Interviewer: The target is the RuvB C-terminal winged helix domain, and its sequence is: MIDNRAYKLLKRIYKKGRLPLLEISQITGVDEAKQPSSITSALKREKFISIWDTDKVIDELGDREWGGYAITLEGRAYVEKRRRETRNFWVPYSITTLVALLSLVTSIAEHWGTIMSWFAS
The binder is a nanobody, numbered straight along the chain like the target, and it starts as: QVQLAESGGGLVQPGGSLRLSCSASGGSISRYAVGWYRQAPGKQRELVASIYSASSGYTNYADSVKGRFTISRDNVEKRVYLEMNNLKPEDTAVYYCNAYYPDEDYWGQGTQVTVSS

Structure prediction before any mutation:
């Protein structure tokens, strides 16, 4: 389970598939190149993100440039599940609230004559 | 196992210049984000400058050294440098190189920089 700040970052990475290290640092407010923030560490611990190295080879040993983080299959599944759970909760709640409001309006309309007689007296 | 070596420290007069160098043995420094830290006697270690591996080598500096210090990366020599100009007595400290990549955090032993008349 991750908190809302970590989930917000995960959704940003989900949208593009991966994010550069500088952009992640701007979101977290921490220089991620020096030390991972608590939210980046949580996402990595849950295996929702992985290290992303770019295609640029930077030495003769074959090392590639550290670009940032990419979302994993586990991370994608988590975002999609959490979105379904949010939708499945709020859509029925919204419908029930609208039905209740419509019922109240209908009741007022059906009894309008009685209500108006209270004020005519 | 990466081991970092700093060099280029020494004694210099106020207004002088030094160039610190950081290199790695047991591997390459090129893929790491590199930071220079300093620690004066009785004070906590502070970040002086950093340079990313990615994002065209994005650099960041402490306010106290902006305009005087420059961090750079040399791809041919596989070293990271800290060019220190217009040195002041308050820059006197042990300077440490740090190389960072997730799950890898390496430090050098430090090099003394002394600015004194």
């Amino acid at each position: 389970m991750i908190d809302n700040r970590a989930y917000k970052l995960l959704k940003r990475i989900y949208k593009k598939g991966r994010l550069p290290l500088l952009e992640i640092s701007q979101i977290t407010g921490v220089d991620e190149a020096k030390q991972p923030s608590s939210i980046t560490s949580a996402l990595k611990r849950e295996k929702f993100i992985s290290i992303w190295d770019t295609d640029k080879v930077i030495d003769e040993l074959g090392d590639r440039e550290w670009g940032g983080y990419a979302i994993t299959l586990e991370g994608r599944a988590y975002v999609e599940k959490r979105r379904r759970e949010t939708r499945n909760f709020w859509v029925p709640y919204s419908i029930t609230t609208l039905v209740a409001l419509l019922s109240l309006v209908t009741s007022i309309a059906e009894h309008w004559g009685t209500i108006m007689s209270w004020f005519a007296s | 196992q990466v081991q970092l070596a700093e060099s280029g420290g020494g004694l210099v007069q106020p207004g002088g210049s030094l160039r610190l160098s950081c290199s790695a043995s047991g591997g390459s420094i090129s893929r790491y984000a590199v930071g220079w830290y300093r620690q004066a006697p009785g004070k906590q270690r502070e970040l002086v400058a950093s340079i990313y591996s990615a994002s065209s080598g994005y650099t960041n500096y402490a306010d106290s050294v902006k305009g005087r210090f420059t961090i750079s990366r040399d791809n041919v020599e596989k070293r990271v440098y800290l060019e220190m100009n217009n040195l002041k007595p308050e820059d006197t400290a042990v300077y440490y190189c740090n190389a960072y990549y997730p799950d890898e955090d390496y430090w050098g032993q430090g090099t003394q920089v002394t600015v004194s008349s």
Everything said here about structure or binding is computed, resting on how a model scores the interface, and none of it is measured.

Interviewer: The first design carries Ala33→Ser + Asn98→His, one edit in CDR1 and one in CDR3. What do the old residues touch?

Designer: Nothing that can be stated, because the starting nanobody has no reliable predicted pose. With both edits, predicted affinity rises by a large margin, and the pair is carried forward. The binder's Ser33 now hydrogen-bonds to the backbone of the target's Ala33 and rests against that residue, while His98 only grazes the target's Lys34. A small hydroxyl probably suits this spot, but the two edits arrive together, so neither can take the credit.

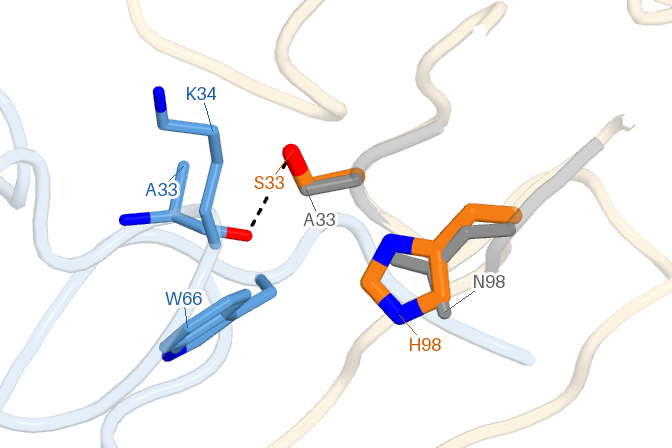
Ala33→Ser + Asn98→His near the target's Ala33, Lys34 and Trp66, with old side chains gray, new ones orange and target residues blue. Only one of the repeated predictions is pictured each time, with dashes for its possible hydrogen bonds; some don't hold up in repeat predictions, and the text doesn't count them.

Interviewer: Next is Ala54→Gln in CDR2. What does the alanine do?

Designer: It sits against the target's Glu65. The longer glutamine is predicted to impair binding, so alanine stays. Gln54 keeps the Glu65 contact and adds a hydrogen bond to the backbone of the target's Trp66. However, the binder's Ser53 loses its own bond to that backbone, and Ser30 comes away from the target's Ile58. Perhaps the bulkier side chain gains one polar contact at the expense of another.

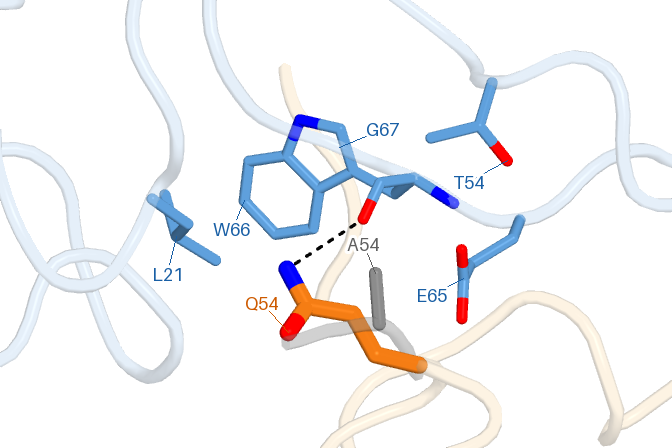
Ala54→Gln near the target's Leu21, Thr54, Glu65, Trp66 and Gly67.

Interviewer: Then Arg31→Lys + Tyr100→Phe, in CDR1 and CDR3?

Designer: Arg31 lightly brushes the target's Ile58, Arg64 and Trp66. Tyr100 does much more, lying against Ala33, Lys34, Gln35, Pro36 and Trp66 of the target. This design underperforms the best design so far in silico and is dropped. Phe100 keeps all five of tyrosine's neighbours, and Lys31 settles on the target's Asp63. The contacts listed don't account for the drop, and it can't be pinned on either edit.

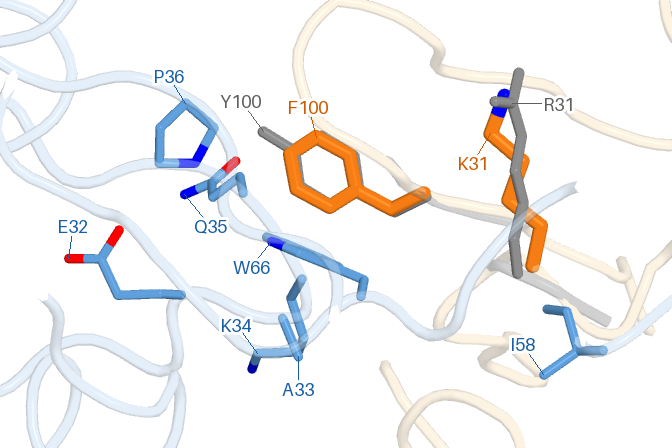
Arg31→Lys + Tyr100→Phe near the target's Glu32, Ala33, Lys34, Gln35, Pro36, Ile58 and Trp66.

Interviewer: What about Tyr100→Arg + Tyr101→Gly, side by side in CDR3?

Designer: Tyr100 has the contacts just described. Tyr101 packs against the target's Ile51, Asp53 and Trp66, and hydrogen-bonds to Asp53. The predicted effect is strongly negative: the model no longer finds a dependable pose, and the edits go no further. Two aromatic rings disappear at once, which probably strips much of the loop's contact surface, though the share of each is unknown.

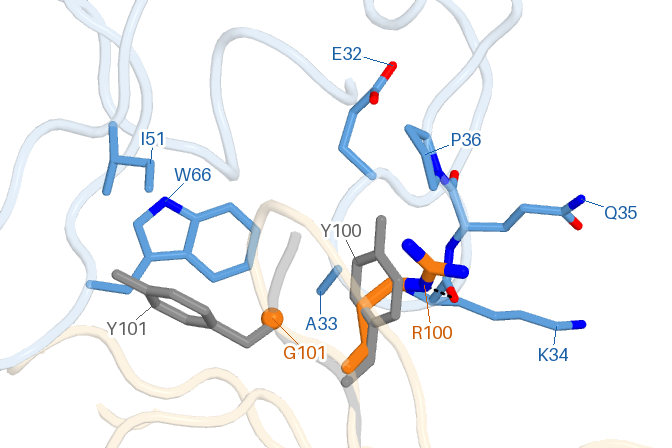
Tyr100→Arg + Tyr101→Gly near the target's Glu32, Ala33, Lys34, Gln35, Pro36, Ile51 and Trp66.

Interviewer: Ser33→Thr + Ser53→Asn comes next. Both serines make hydrogen bonds, don't they?

Designer: Yes. Ser33 bonds to the backbone of the target's Ala33, and Ser53, in CDR2, to the backbone of its Trp66. With the edits, predicted affinity falls, and both serines are kept. Thr33 holds on to its bond, but Asn53 loses the one to Trp66 and merely skims the surface. Nearby, the binder's Tyr52 and Tyr58 lose their packing on the target's Leu21 and Leu22. The missing hydrogen bond may be part of the reason.

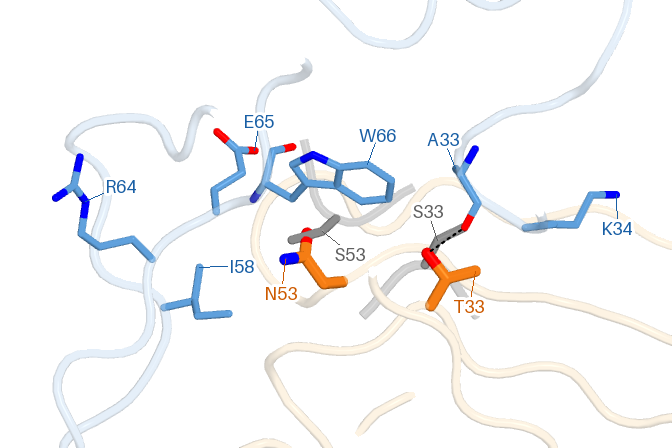
Ser33→Thr + Ser53→Asn near the target's Ala33, Lys34, Ile58, Arg64, Glu65 and Trp66.

Interviewer: Now Tyr100→Phe returns, paired with Tyr101→Arg. The old tyrosines touch what they did before?

Designer: They do. This time predicted binding is essentially unchanged, so the best design so far stays in place. Phe100 again keeps tyrosine's neighbours. Arg101 gives up the packing of the old ring but forms a salt bridge with the target's Asp53, a natural match of opposite charges. That gain may offset what is lost, though the pair can't show it.

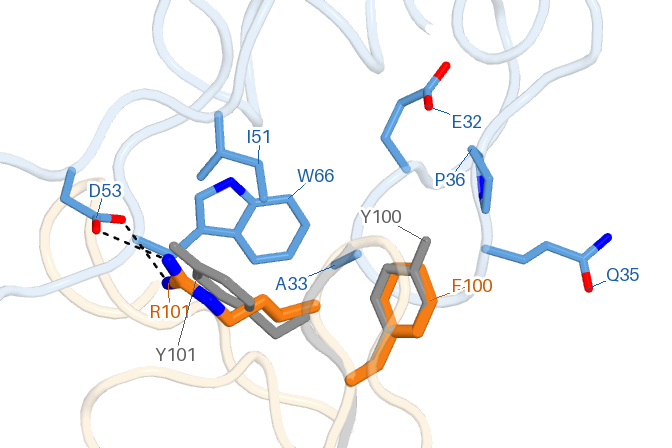
Tyr100→Phe + Tyr101→Arg near the target's Glu32, Ala33, Gln35, Pro36, Ile51, Asp53 and Trp66.

Interviewer: And Tyr101→Arg + Pro102→Ile? What does the proline contribute?

Designer: Pro102 nestles against the target's Ile51, Trp66 and Tyr69, next to Tyr101 with its hold on Asp53. The combination is predicted to impair binding severely, with no trustworthy pose left, and it is set aside. Arg101 was tolerated beside Phe100, so isoleucine at 102 is a suspect, but no design tests it alone.

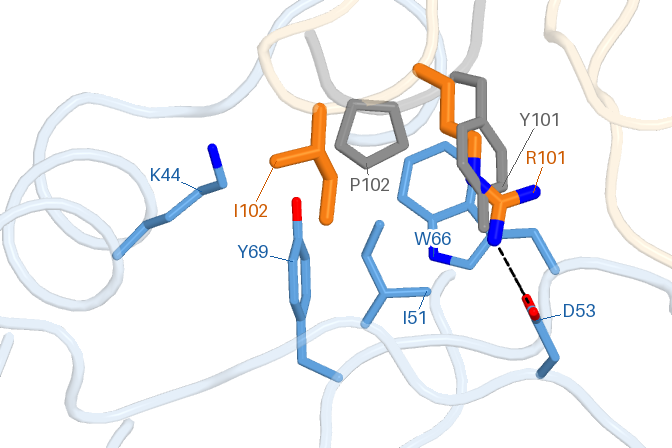
Tyr101→Arg + Pro102→Ile near the target's Lys44, Ile51, Asp53, Trp66 and Tyr69.

Interviewer: His98→Leu is a single edit in CDR3. Does histidine matter there?

Designer: By contacts it seems minor, since it only grazes the target's Lys34. Yet leucine sends predicted affinity down sharply and the pose dissolves, so His98 remains. So slight a contact doesn't explain so large a loss.

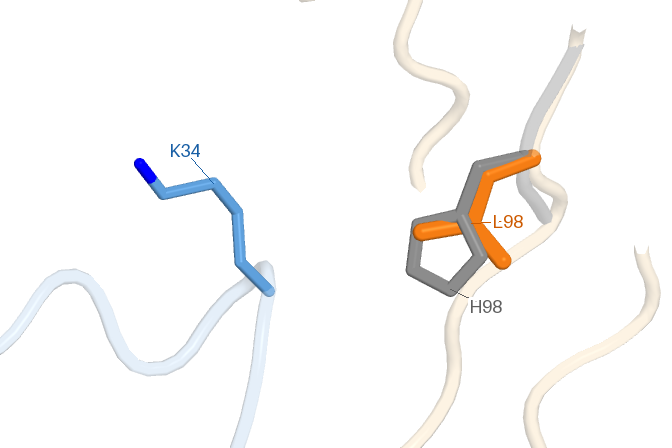
His98→Leu, laid onto the earlier design's pose, near the target's Lys34.

Interviewer: Ser55→Ile, in CDR2?

Designer: Ser55 has no steady contact with the target. Isoleucine finds one, against the target's Thr54, but the design still underperforms in silico, and serine is retained. A greasy side chain may gain little from a polar threonine; beyond that, the contacts offer no explanation.

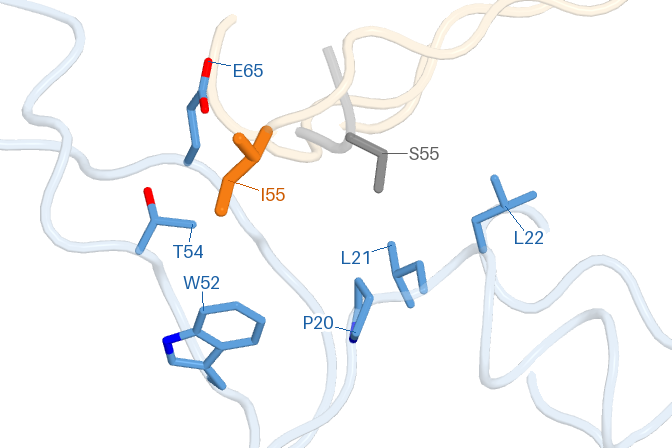
Ser55→Ile near the target's Pro20, Leu21, Leu22, Trp52, Thr54 and Glu65.

Interviewer: Then Pro102→Trp + Asp103→Tyr, both in CDR3. Doesn't that discard a charge pair?

Designer: It does: Asp103 forms a salt bridge with the target's Lys44, while Pro102 packs on Ile51, Trp66 and Tyr69. Even so, the predicted effect is positive, and both edits are carried forward. Trp102 packs on the target's Lys44, Ser50, Ile51 and Tyr69, and its backbone hydrogen-bonds to Lys44. Tyr103 lies on Lys44 too, and the binder's Tyr100 gains a hydrogen bond to it. Broad aromatic surface probably more than replaces the lost charge pair, but the two edits aren't separated.

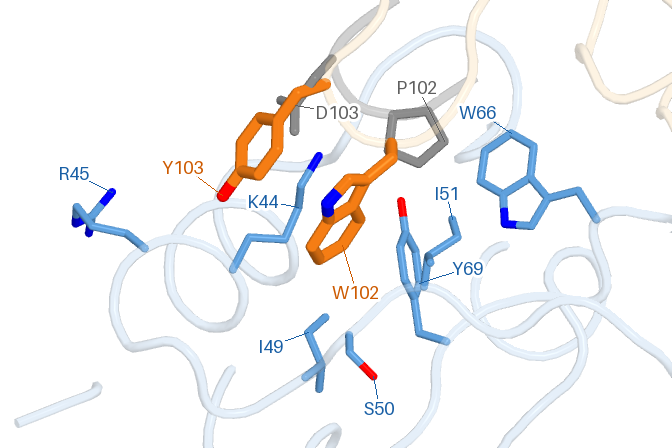
Pro102→Trp + Asp103→Tyr near the target's Lys44, Arg45, Ile49, Ser50, Ile51, Trp66 and Tyr69.

Interviewer: Next, Ser50→His + Trp102→Tyr, in CDR2 and CDR3?

Designer: Ser50 just brushes the target's Asp31, and Trp102 has the broad contacts just listed. Predicted binding collapses, along with the pose, so both residues stay as they were. Tyrosine offers less surface than tryptophan, and histidine is far bulkier than serine. Either could be to blame.

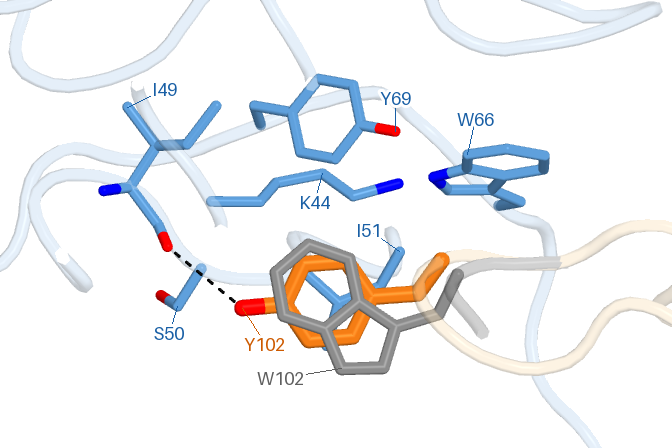
Trp102→Tyr, from the design that also has Ser50→His, near the target's Lys44, Ile49, Ser50, Ile51, Trp66 and Tyr69.

Interviewer: Tyr101→Arg is back, now alone and beside Trp102. What does it replace?

Designer: A tyrosine that packs on the target's Ile51, Asp53 and Trp66 and hydrogen-bonds to Asp53. Here arginine outperforms it in silico, and the edit is kept. Arg101 still packs on Ile51 and Trp66, and now forms a salt bridge with Asp53, so the opposite charges likely help. Elsewhere, the binder's Ser50 gains a hydrogen bond to the target's Asp31, while Ser28 and Ser30 lose theirs to Asp59.

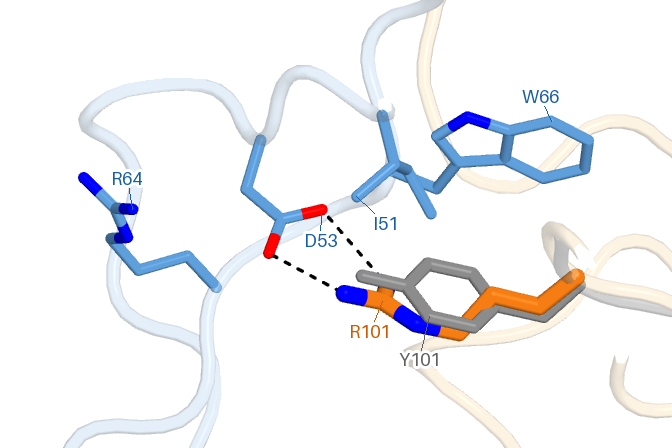
Tyr101→Arg near the target's Ile51, Asp53, Arg64 and Trp66.

Interviewer: How about Tyr52→Arg + Tyr103→Asp?

Designer: Tyr52, in CDR2, packs on the target's Leu21, Leu22 and Ala33 and hydrogen-bonds to Ser25 and Asp31. Tyr103 packs on Lys44. The design is predicted to impair binding badly, no pose can be relied on, and the tyrosines stay. A charged side chain is probably a poor stand-in for a ring over two leucines, though the aspartate may share the blame.

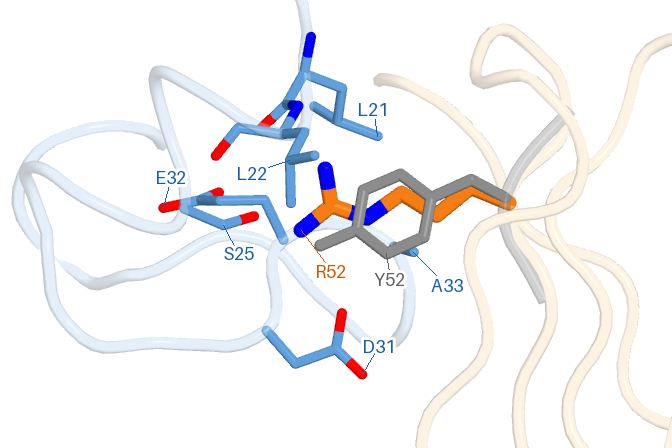
Tyr52→Arg, from the design that also has Tyr103→Asp, laid onto the earlier design's pose near the target's Leu21, Leu22, Ser25, Asp31, Glu32 and Ala33.

Interviewer: A gentler change, then: Ser33→Thr + Tyr52→Phe. Ser33 now also packs on the target's Trp66, and Tyr52 is as you describe. Does the ring suffice?

Designer: Not in this pairing: predicted affinity drops steeply, and neither edit is adopted. Phe52 still packs on the target's Leu21 and Ala33 and reaches Trp66, but loses Leu22 and both hydrogen bonds. Thr33 keeps its bond to the backbone of Ala33 but not the Trp66 contact. The binder's Ser50 also loses its bond to Asp31. The missing tyrosine hydroxyl probably matters, though threonine may add to the harm.

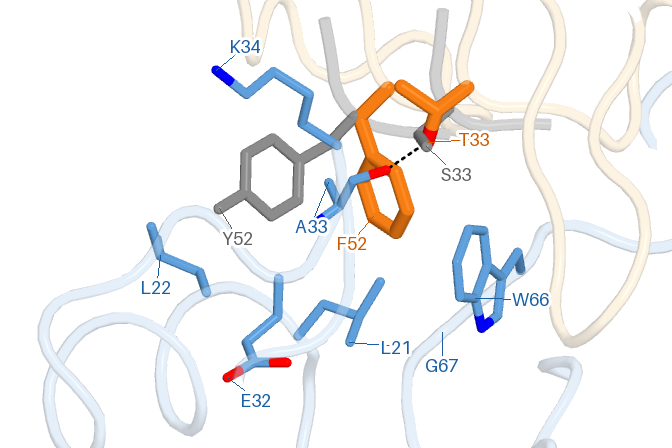
Ser33→Thr + Tyr52→Phe near the target's Leu21, Leu22, Glu32, Ala33, Lys34, Trp66 and Gly67.

Interviewer: And Tyr52→Trp + Trp102→Phe, which swaps aromatics for aromatics at two well-connected positions?

Designer: It underperforms by a wide margin in silico, leaving no pose to trust, so the best design so far is untouched. Aromatic character alone evidently isn't enough for this pair. Tryptophan lacks tyrosine's hydroxyl and phenylalanine is smaller than tryptophan, but which change does the damage is unresolved.

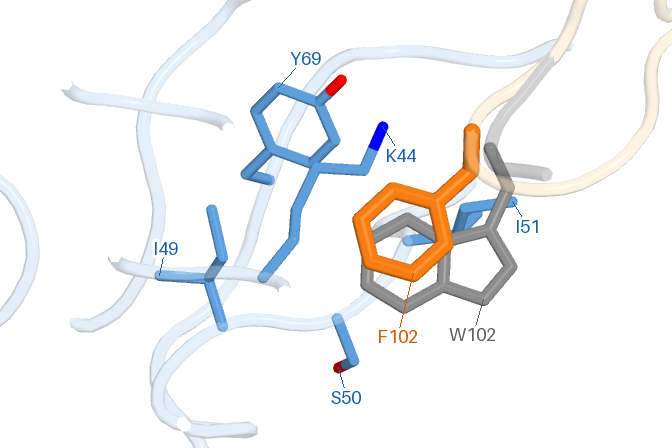
Trp102→Phe, from the design that also has Tyr52→Trp, near the target's Lys44, Ile49, Ser50, Ile51 and Tyr69.

Interviewer: Ser30→Thr + Arg101→Lys looks conservative. What is at stake?

Designer: Ser30, in CDR1, packs on the target's Ile58, and Arg101 has its salt bridge with Asp53 plus packing on Ile51 and Trp66. The predicted effect is heavily negative, the pose is lost, and both residues are retained. Lysine keeps the positive charge, so charge alone may not be enough at 101, unless the threonine is responsible.

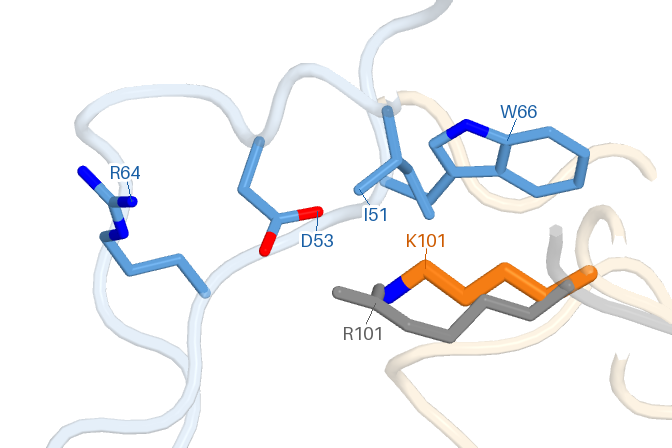
Arg101→Lys, from the design that also has Ser30→Thr, laid onto the earlier design's pose near the target's Ile51, Asp53, Arg64 and Trp66.

Interviewer: Tyr100→Asn tests that tyrosine by itself. What does it hold now?

Designer: It packs on the target's Gln35, Pro36 and Trp66 and hydrogen-bonds to Lys44 and Tyr69. With asparagine, predicted affinity falls a long way, and Tyr100 stays. Asn100 manages only a hydrogen bond to the backbone of the target's Ala33. A small polar side chain likely can't replace the ring's packing.

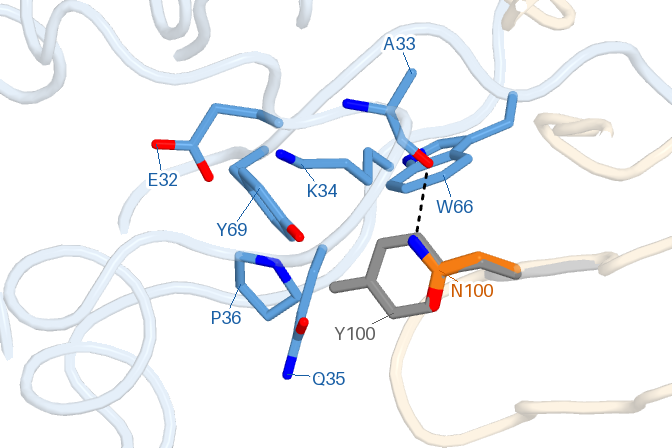
Tyr100→Asn near the target's Glu32, Ala33, Lys34, Gln35, Pro36, Trp66 and Tyr69.

Interviewer: So which design is the overall best?

Designer: The one combining Ala33→Ser, Asn98→His, Pro102→Trp, Asp103→Tyr and Tyr101→Arg. It is predicted to bind far better than the start, with a confident computed interface. Its sequence is: QVQLAESGGGLVQPGGSLRLSCSASGGSISRYSVGWYRQAPGKQRELVASIYSASSGYTNYADSVKGRFTISRDNVEKRVYLEMNNLKPEDTAVYYCHAYRWYEDYWGQGTQVTVSS

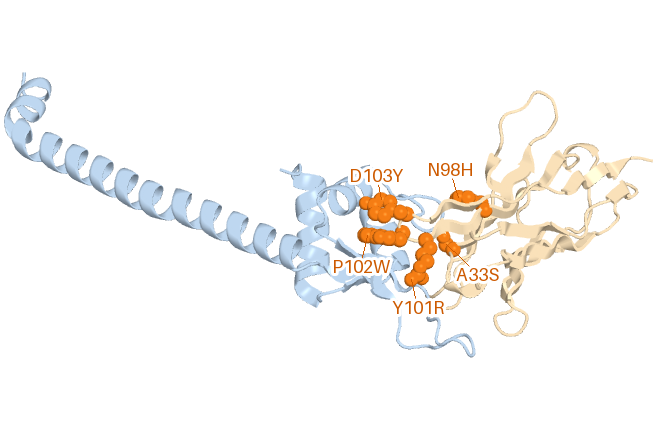
The whole final complex, with the target pale blue, the binder pale orange and the side chains that differ from the start as orange spheres.

Interviewer: What does this target want from a binder?

Designer: The predictions favor a CDR3 rich in aromatics with one well-placed positive charge. Position 100 wants tyrosine: asparagine alone does great harm, and phenylalanine, tried only in pairs, never helps. Position 101 favors arginine facing the target's Asp53, provided its neighbours suit. At 102 and 103, tryptophan and tyrosine cover Lys44 and its surroundings, and every design that changes Trp102 fares far worse, though always with a second edit.

In CDR2, Tyr52 appears to need both its ring, over Leu21 and Leu22, and its hydroxyl, although it too is only changed in company. Around it the predictions favor small residues: Ser53, Ala54 and Ser55. Ser33 in CDR1 also looks better than threonine, with the same caveat.

What to avoid is extra bulk at 54 or 55, the loss of aromatic surface at 100, and leucine at 98, where histidine is strongly preferred for reasons the contacts don't reveal.